Side-chain swaps in a minibinder against a Bacteroidaceae Fic family protein

The site on this Fic family protein from Bacteroidaceae posed a problem of mixed chemistry. A helix bearing arginines and lysine leads into a largely nonpolar stretch, and a nearby loop carries acidic side chains and prolines. An 87-residue helical minibinder had to accommodate both kinds of charge and the greasy surface between them.

Target sequence: MKDSYTPSHTPSDDDFTSSHDEIQNKSDIMTPQDKVFEFCKSPKSIVEIAEMLGVNDRRWVRKKYIAPFIGIKLQMTIPDEPNSQNQKYVSIEK

Starting binder: SALERLLRRAERFMESLSPGAERAFARRFERFLRAQGLYRQLESVRRADEDDLEWTILSMIGQNPRLRAFMGEILRRVEERQARAFQ

Computed backbone of the complex, before any changes:
Amino acid sequence: MKDSYTPSHTPSDDDFTSSHDEIQNKSDIMTPQDKVFEFCKSPKSIVEIAEMLGVNDRRWVRKKYIAPFIGIKLQMTIPDEPNSQNQKYVSIEK
Amino acid sequence: SALERLLRRAERFMESLSPGAERAFARRFERFLRAQGLYRQLESVRRADEDDLEWTILSMIGQNPRLRAFMGEILRRVEERQARAFQ
């Protein structure tokens, strides 16, 4: 005779709260790319972007935060001279 | 997006090149720019130092559909050769 004594272990139906909290917390945390997008809503130089991010290596900033998004989220004000000293980046507004 | 995928493929390609191969590719890119009449872009690539060359080329591709098409064709040829090497 096997009487399994199991107390009622009905899990709460509270999976709704867990998913909701993760979504809200995600919306309150800006990624570095989100910061660049908001910052560049007006034209910004590489120096200004680097200062805003707190990163001293401007080539790193170009490689990680600008190059992958040119033509997608960011555009150059002087597109035919990527290395112009007067170059600025501006967000592509939808 | 298709442009995001193209830029990732192009970056991997450029990063795989030895310095000599990168200079050779830059000269090929320059010939295409000249053929297209893109003379300001041509001068920008010619003046780029070694540390800025990849950035210069990738940013132009991101901003110009003809340059995207050119790079796409090169990448397809490279990838096709790689696939045959496994035969």

All structures and binding outcomes here came from computation, not measurement. Each variant carried one swap in the binder and was compared with the reference, the best design up to that point, which at first was the starting binder.

Variant 1. A48Q was strongly disfavored by the calculation. Ala48, in a binder loop, had only grazed target Asn83, whereas glutamine hydrogen-bonded to it. The added bond did not explain the result; possibly the longer side chain was hard to accommodate in this loop.

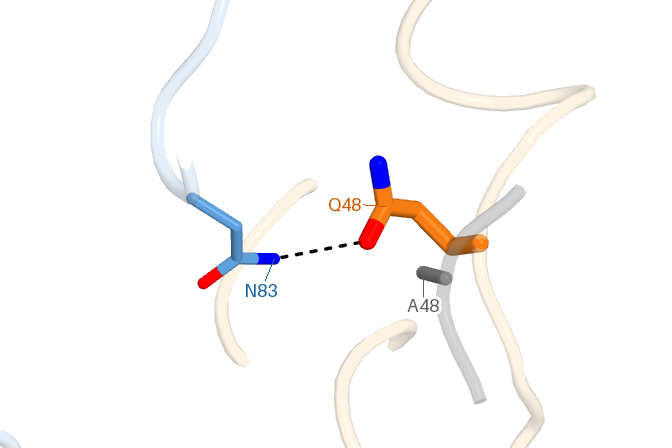
A48Q beside target Asn83, with the old side chain gray, the new one orange and target residues blue. In every panel, a dashed line is a polar contact in that particular model; only those that persist from model to model count as bonds in the text.

Variant 2. D52N was predicted to impair binding. Asp52, on the binder's fourth helix, had formed salt bridges with target Arg59 and Arg62 and rested against Asn83. Asparagine kept the Asn83 contact and hydrogen-bonded to Arg62, but made no salt bridge. Since the side chains are nearly the same size, the lost charge was the likely cause.

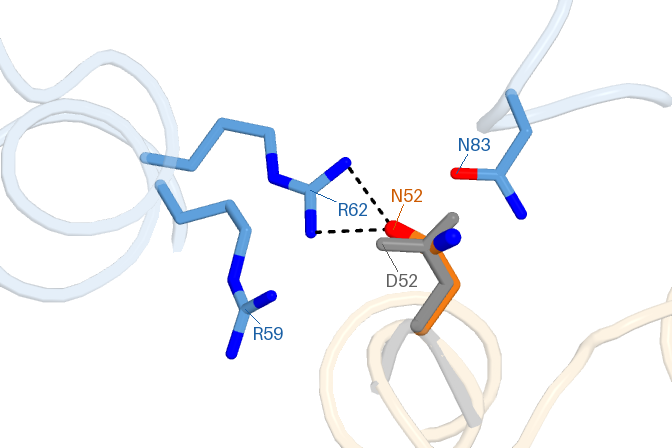
D52N with target Arg59, Arg62 and Asn83.

Variant 3. With E15A, the design was expected to be a weaker binder. Glu15, on the binder's first helix, had paired with target Lys63, and alanine made no lasting contact. This suggested that a second acid facing the target's basic helix was useful.

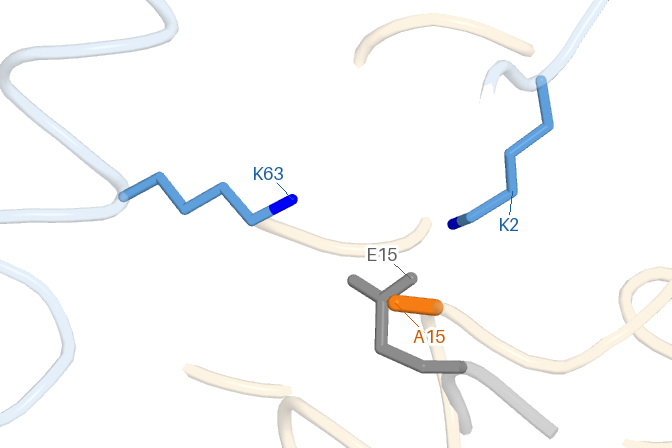
E15A with target Lys2 and Lys63.

Variant 4. D52S was predicted to impair binding severely. Serine gave up the aspartate's salt bridges and only brushed target Arg62 and Asn83, although binder Trp55 gained a hydrogen bond to the backbone of target Pro82. Serine probably fared worse than asparagine because it lacked reach as well as charge.

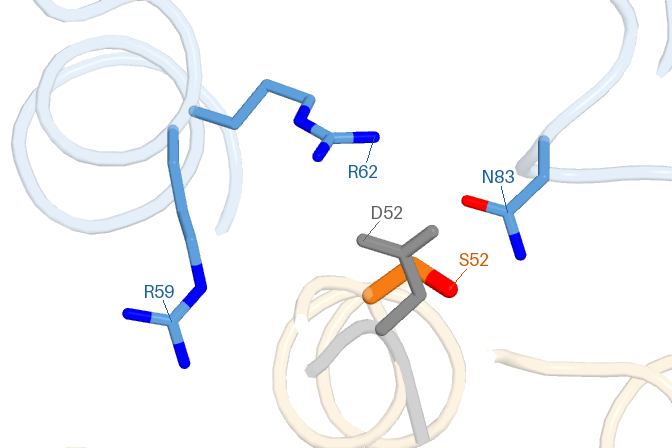
D52S with target Arg59, Arg62 and Asn83.

Variant 5. The calculation disfavored G62K. Gly62, on the binder's fourth helix, had lightly touched target Ile70 and Gly71. Lysine hydrogen-bonded to the backbone of target Ala67 and Ile70, but the pose shifted. Binder Leu3 and Glu4 left target Ile72, and binder Ser44 traded its bond to the Asp80 backbone for contacts with Glu81 and Asn83. Making room for lysine may have cost more than its bonds returned.

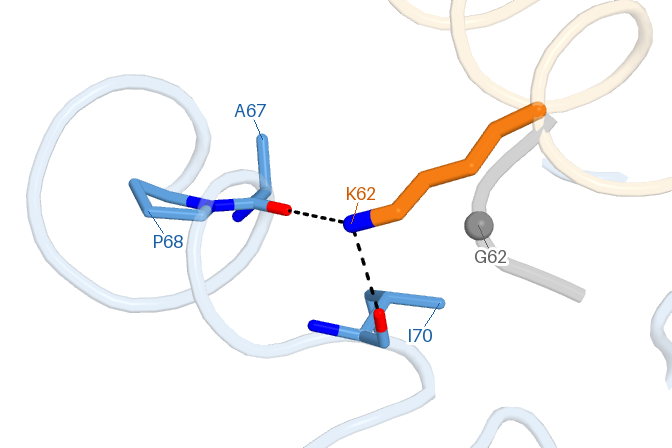
G62K with target Ala67, Pro68 and Ile70.

Variant 6. D51E left predicted binding about the same. Like aspartate, glutamate at this fourth-helix position lay against target Arg59 and formed a salt bridge with it. The flexible arginine apparently accepted either length of acid. The starting binder remained the reference.

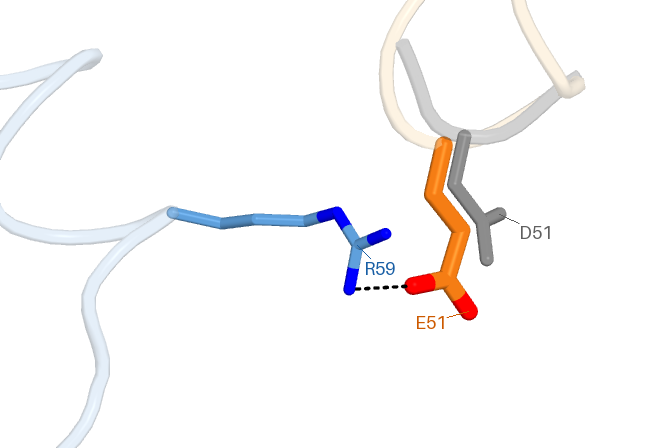
D51E with target Arg59.

Variant 7. L7W was neither favored nor disfavored by the calculation. Leu7, on the binder's first helix, had skimmed target Ala67, Pro68, Ile70 and Ile72. Tryptophan packed against Ala67 and Pro68 and hydrogen-bonded to the Ala67 backbone. The closer contact brought no evident benefit, and leucine was retained.

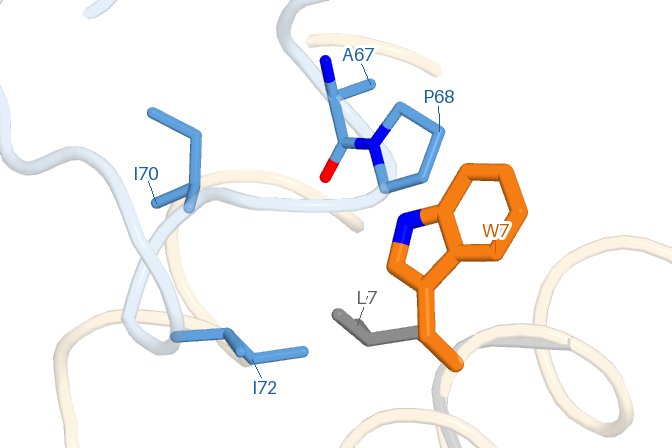
L7W with target Ala67, Pro68, Ile70 and Ile72.

Variant 8. W55F was predicted to improve binding. Trp55, on the binder's fourth helix, had sat among target Arg62, Ile66, Ala67, Met76, Pro82 and Tyr89, with a hydrogen bond to Asn83. Phenylalanine lost that bond and the Met76 contact but kept the rest. The smaller, wholly nonpolar ring may have fitted this mostly hydrophobic patch more comfortably. This variant became the reference.

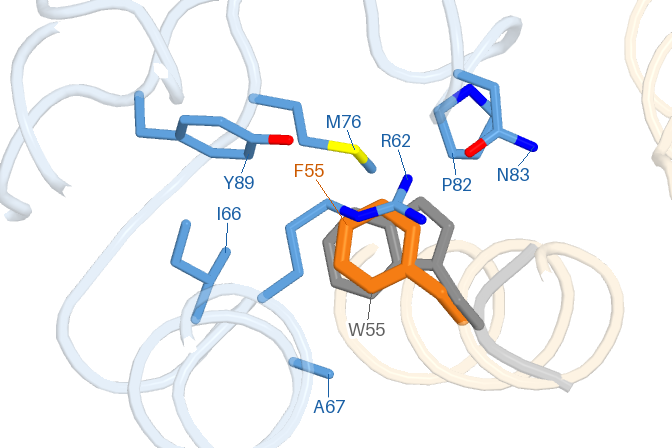
W55F among target Arg62, Ile66, Ala67, Met76, Pro82, Asn83 and Tyr89.

Variant 9. R40M made no appreciable difference to predicted binding. Arg40, on the binder's third helix, had packed against target Asp80 and formed a salt bridge with it. Methionine lay against Asp80 and Glu81 without a charge pair. Either the salt bridge contributed little or the extra packing offset its loss. Arginine stayed.

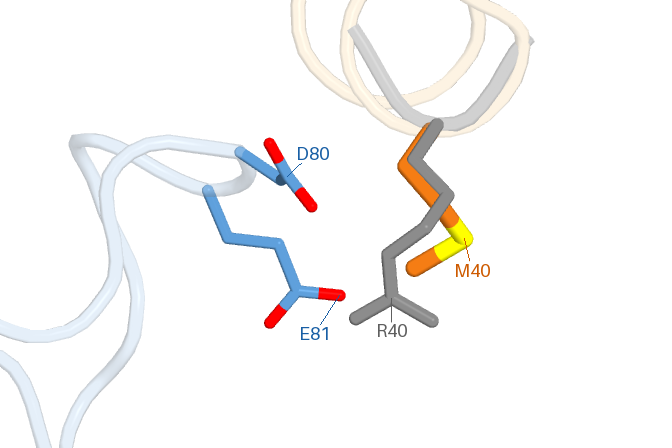
R40M with target Asp80 and Glu81.

Variant 10. With I74V, the design was expected to bind about as well as the reference. Neither side chain at this position on the binder's fifth helix made steady contact with the target. Removing a methyl group there seemed harmless, but the swap was not kept.

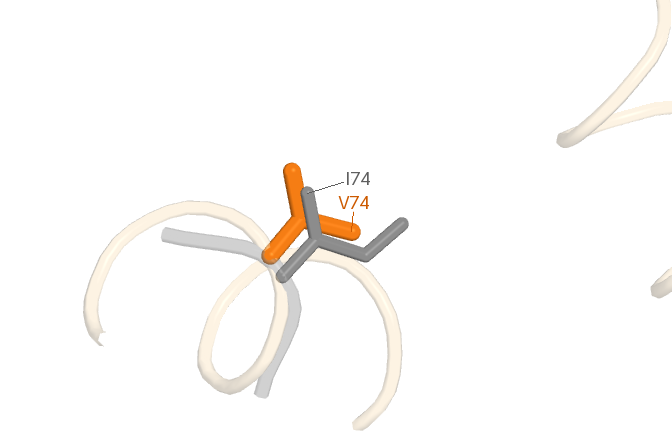
I74V, with no target residue near enough to draw.

Variant 11. The calculation was indifferent to L3W. Leu3, near the start of the binder's first helix, had covered target Gly71 and Ile72, while tryptophan packed only on Ile72. Elsewhere, binder Gln63 gained contact with target Pro79, and binder Asp52 lost its packing on Asn83. Extra bulk seemed to offer nothing here, and the reference stood.

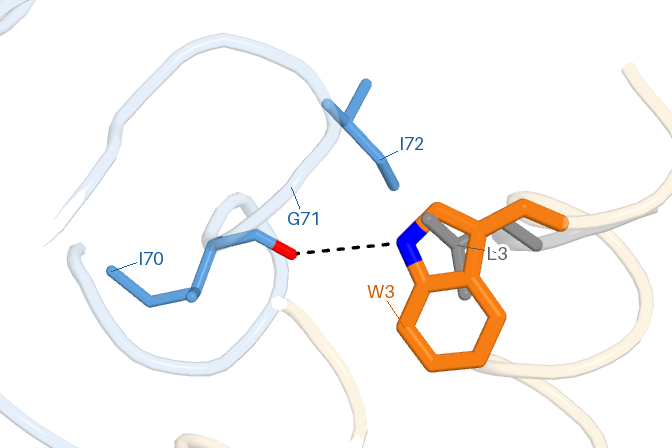
L3W with target Ile70, Gly71 and Ile72.

Variant 12. Q41A was expected to give a stronger binder. On the binder's third helix, alanine packed against target Asp80 as glutamine had. Binder Gln63 gained contact with target Pro79, while binder Arg40 lost its salt bridge to Asp80 and Phe55 its contact with target Tyr89. These changes did not clearly explain the gain, though a small, helix-favoring residue may have let the acidic loop settle more easily. The reference now carried W55F+Q41A.

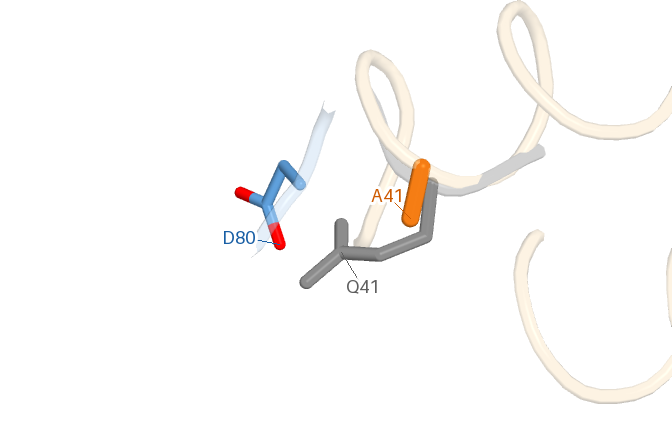
Q41A with target Asp80.

Variant 13. Predicted binding was essentially unchanged by R8L. Arg8, on the binder's first helix, had no lasting contact with the target, and neither did leucine. The charge there appeared unimportant to the interface, and the swap was set aside.

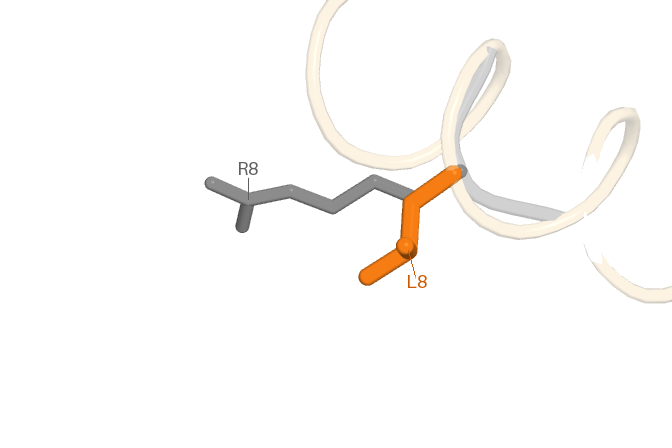
R8L, with no target residue close enough to show.

Variant 14. M60L came out level with the reference in the calculation. Met60, on the binder's fourth helix, had packed on target Pro82. Leucine kept this contact and also reached Asp80, which binder Ala41 stopped touching. A hydrophobic residue of similar size seemed to serve equally well, and methionine was retained.

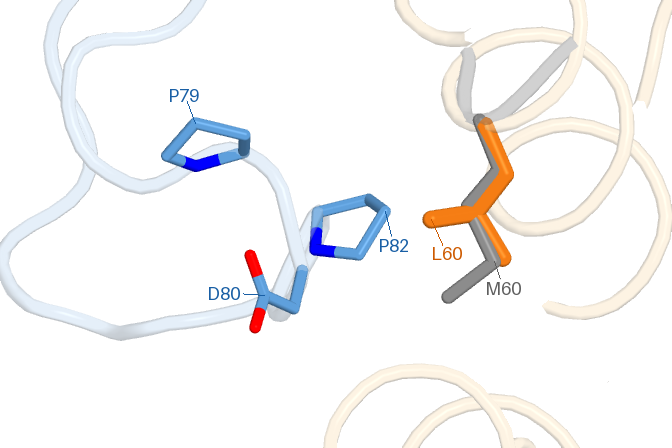
M60L with target Pro79, Asp80 and Pro82.

Variant 15. E4L was predicted neither to improve nor to impair binding. Glu4, on the binder's first helix, had leaned on target Ile72, and leucine did likewise. The contact probably needed only the side chain's carbon atoms and not its charge. The reference did not change.

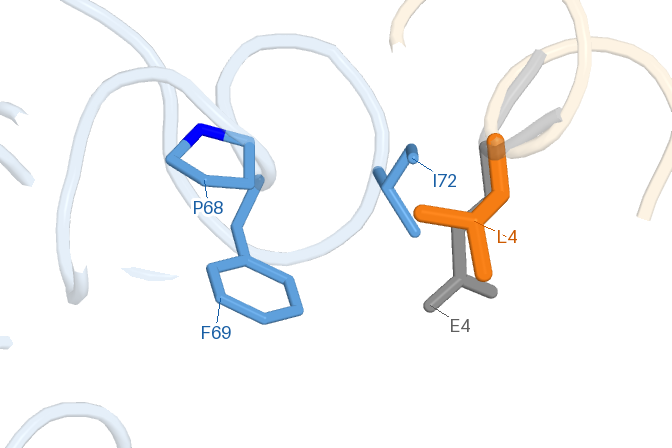
E4L with target Pro68, Phe69 and Ile72.

Variant 16. L3V had little effect on expected binding. Valine gave up leucine's packing on target Gly71 and only grazed Ile72, while binder Leu7 switched from target Pro68 to Ile72, perhaps compensating. Together with the tryptophan result, this suggested that position 3 tolerated a range of hydrophobic sizes. Leucine was kept.

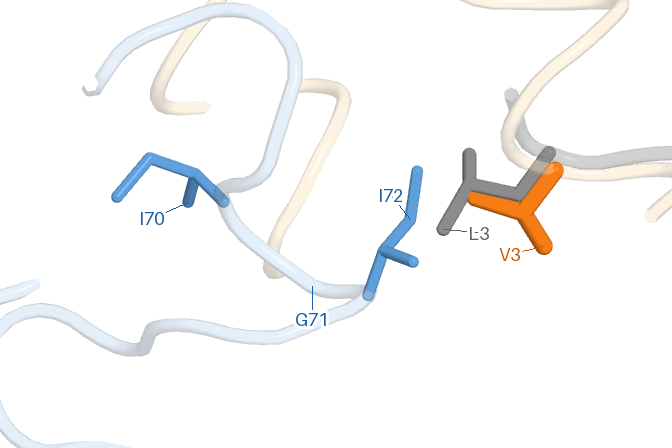
L3V with target Ile70, Gly71 and Ile72.

Variant 17. M60N was expected to give a much weaker binder. Asparagine scarcely touched target Pro82, where methionine had packed. Binder Leu3 lost target Gly71, binder Ala41 lost Asp80, and binder Arg40 switched its salt bridge from Glu81 to Asp80. New packing of binder Glu4 on target Phe69 and of Phe55 on Tyr89 did not make up the difference. Since leucine had been tolerated, the likely problem was a short polar group where the proline ring needed nonpolar cover.

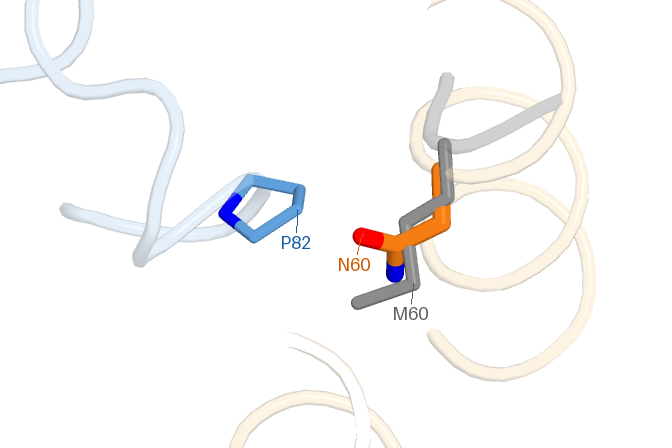
M60N with target Pro82, the old binder overlaid on the new pose.

The best design overall was variant 12, carrying W55F+Q41A. It was expected to be a far stronger binder than the starting design, and its interface was modelled with confidence.

Final binder: SALERLLRRAERFMESLSPGAERAFARRFERFLRAQGLYRALESVRRADEDDLEFTILSMIGQNPRLRAFMGEILRRVEERQARAFQ

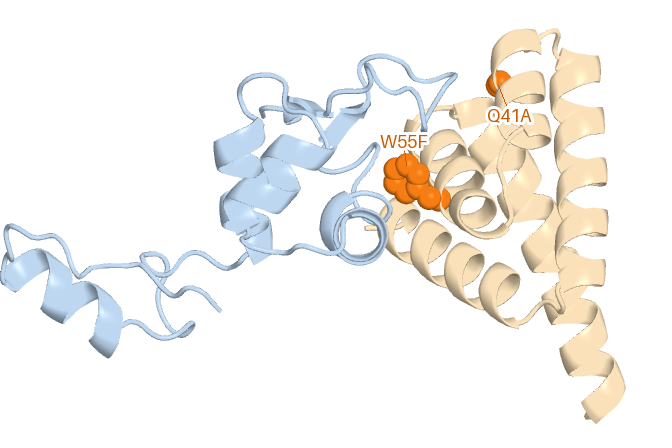
The final complex, with the target pale blue, the binder pale orange and the side chains that differ from the start as orange spheres.

For this target, the predictions favored a nonpolar core on the binder's fourth helix, supported by acids. At position 55 they preferred phenylalanine to tryptophan, against target Arg62, Ile66, Ala67 and Pro82. At position 60 they favored methionine or leucine over target Pro82. Aspartate at 52 and glutamate at 15 were preferred opposite target Arg62 and Lys63, while either acid served at 51, beside Arg59. Facing target Asp80, alanine was favored over glutamine at 41.

Binder Ser44, Thr56 and Gln63 hydrogen-bonded to the target's Asp80 backbone, Asn83 and Met76 backbone, respectively, and binder Ser59 packed on Met76 and Pro82. None of these was varied, so their importance remained untested. Binder positions 3, 4, 7 and 40 touched the target but tolerated the nonpolar replacements tried.

The predictions argued against removing the charge at 15 or 52, placing a short polar residue at 60, and enlarging Ala48 to glutamine or Gly62 to lysine. Those last swaps both added hydrogen bonds and were still disfavored, so a new bond alone was a poor guide to predicted binding at this site.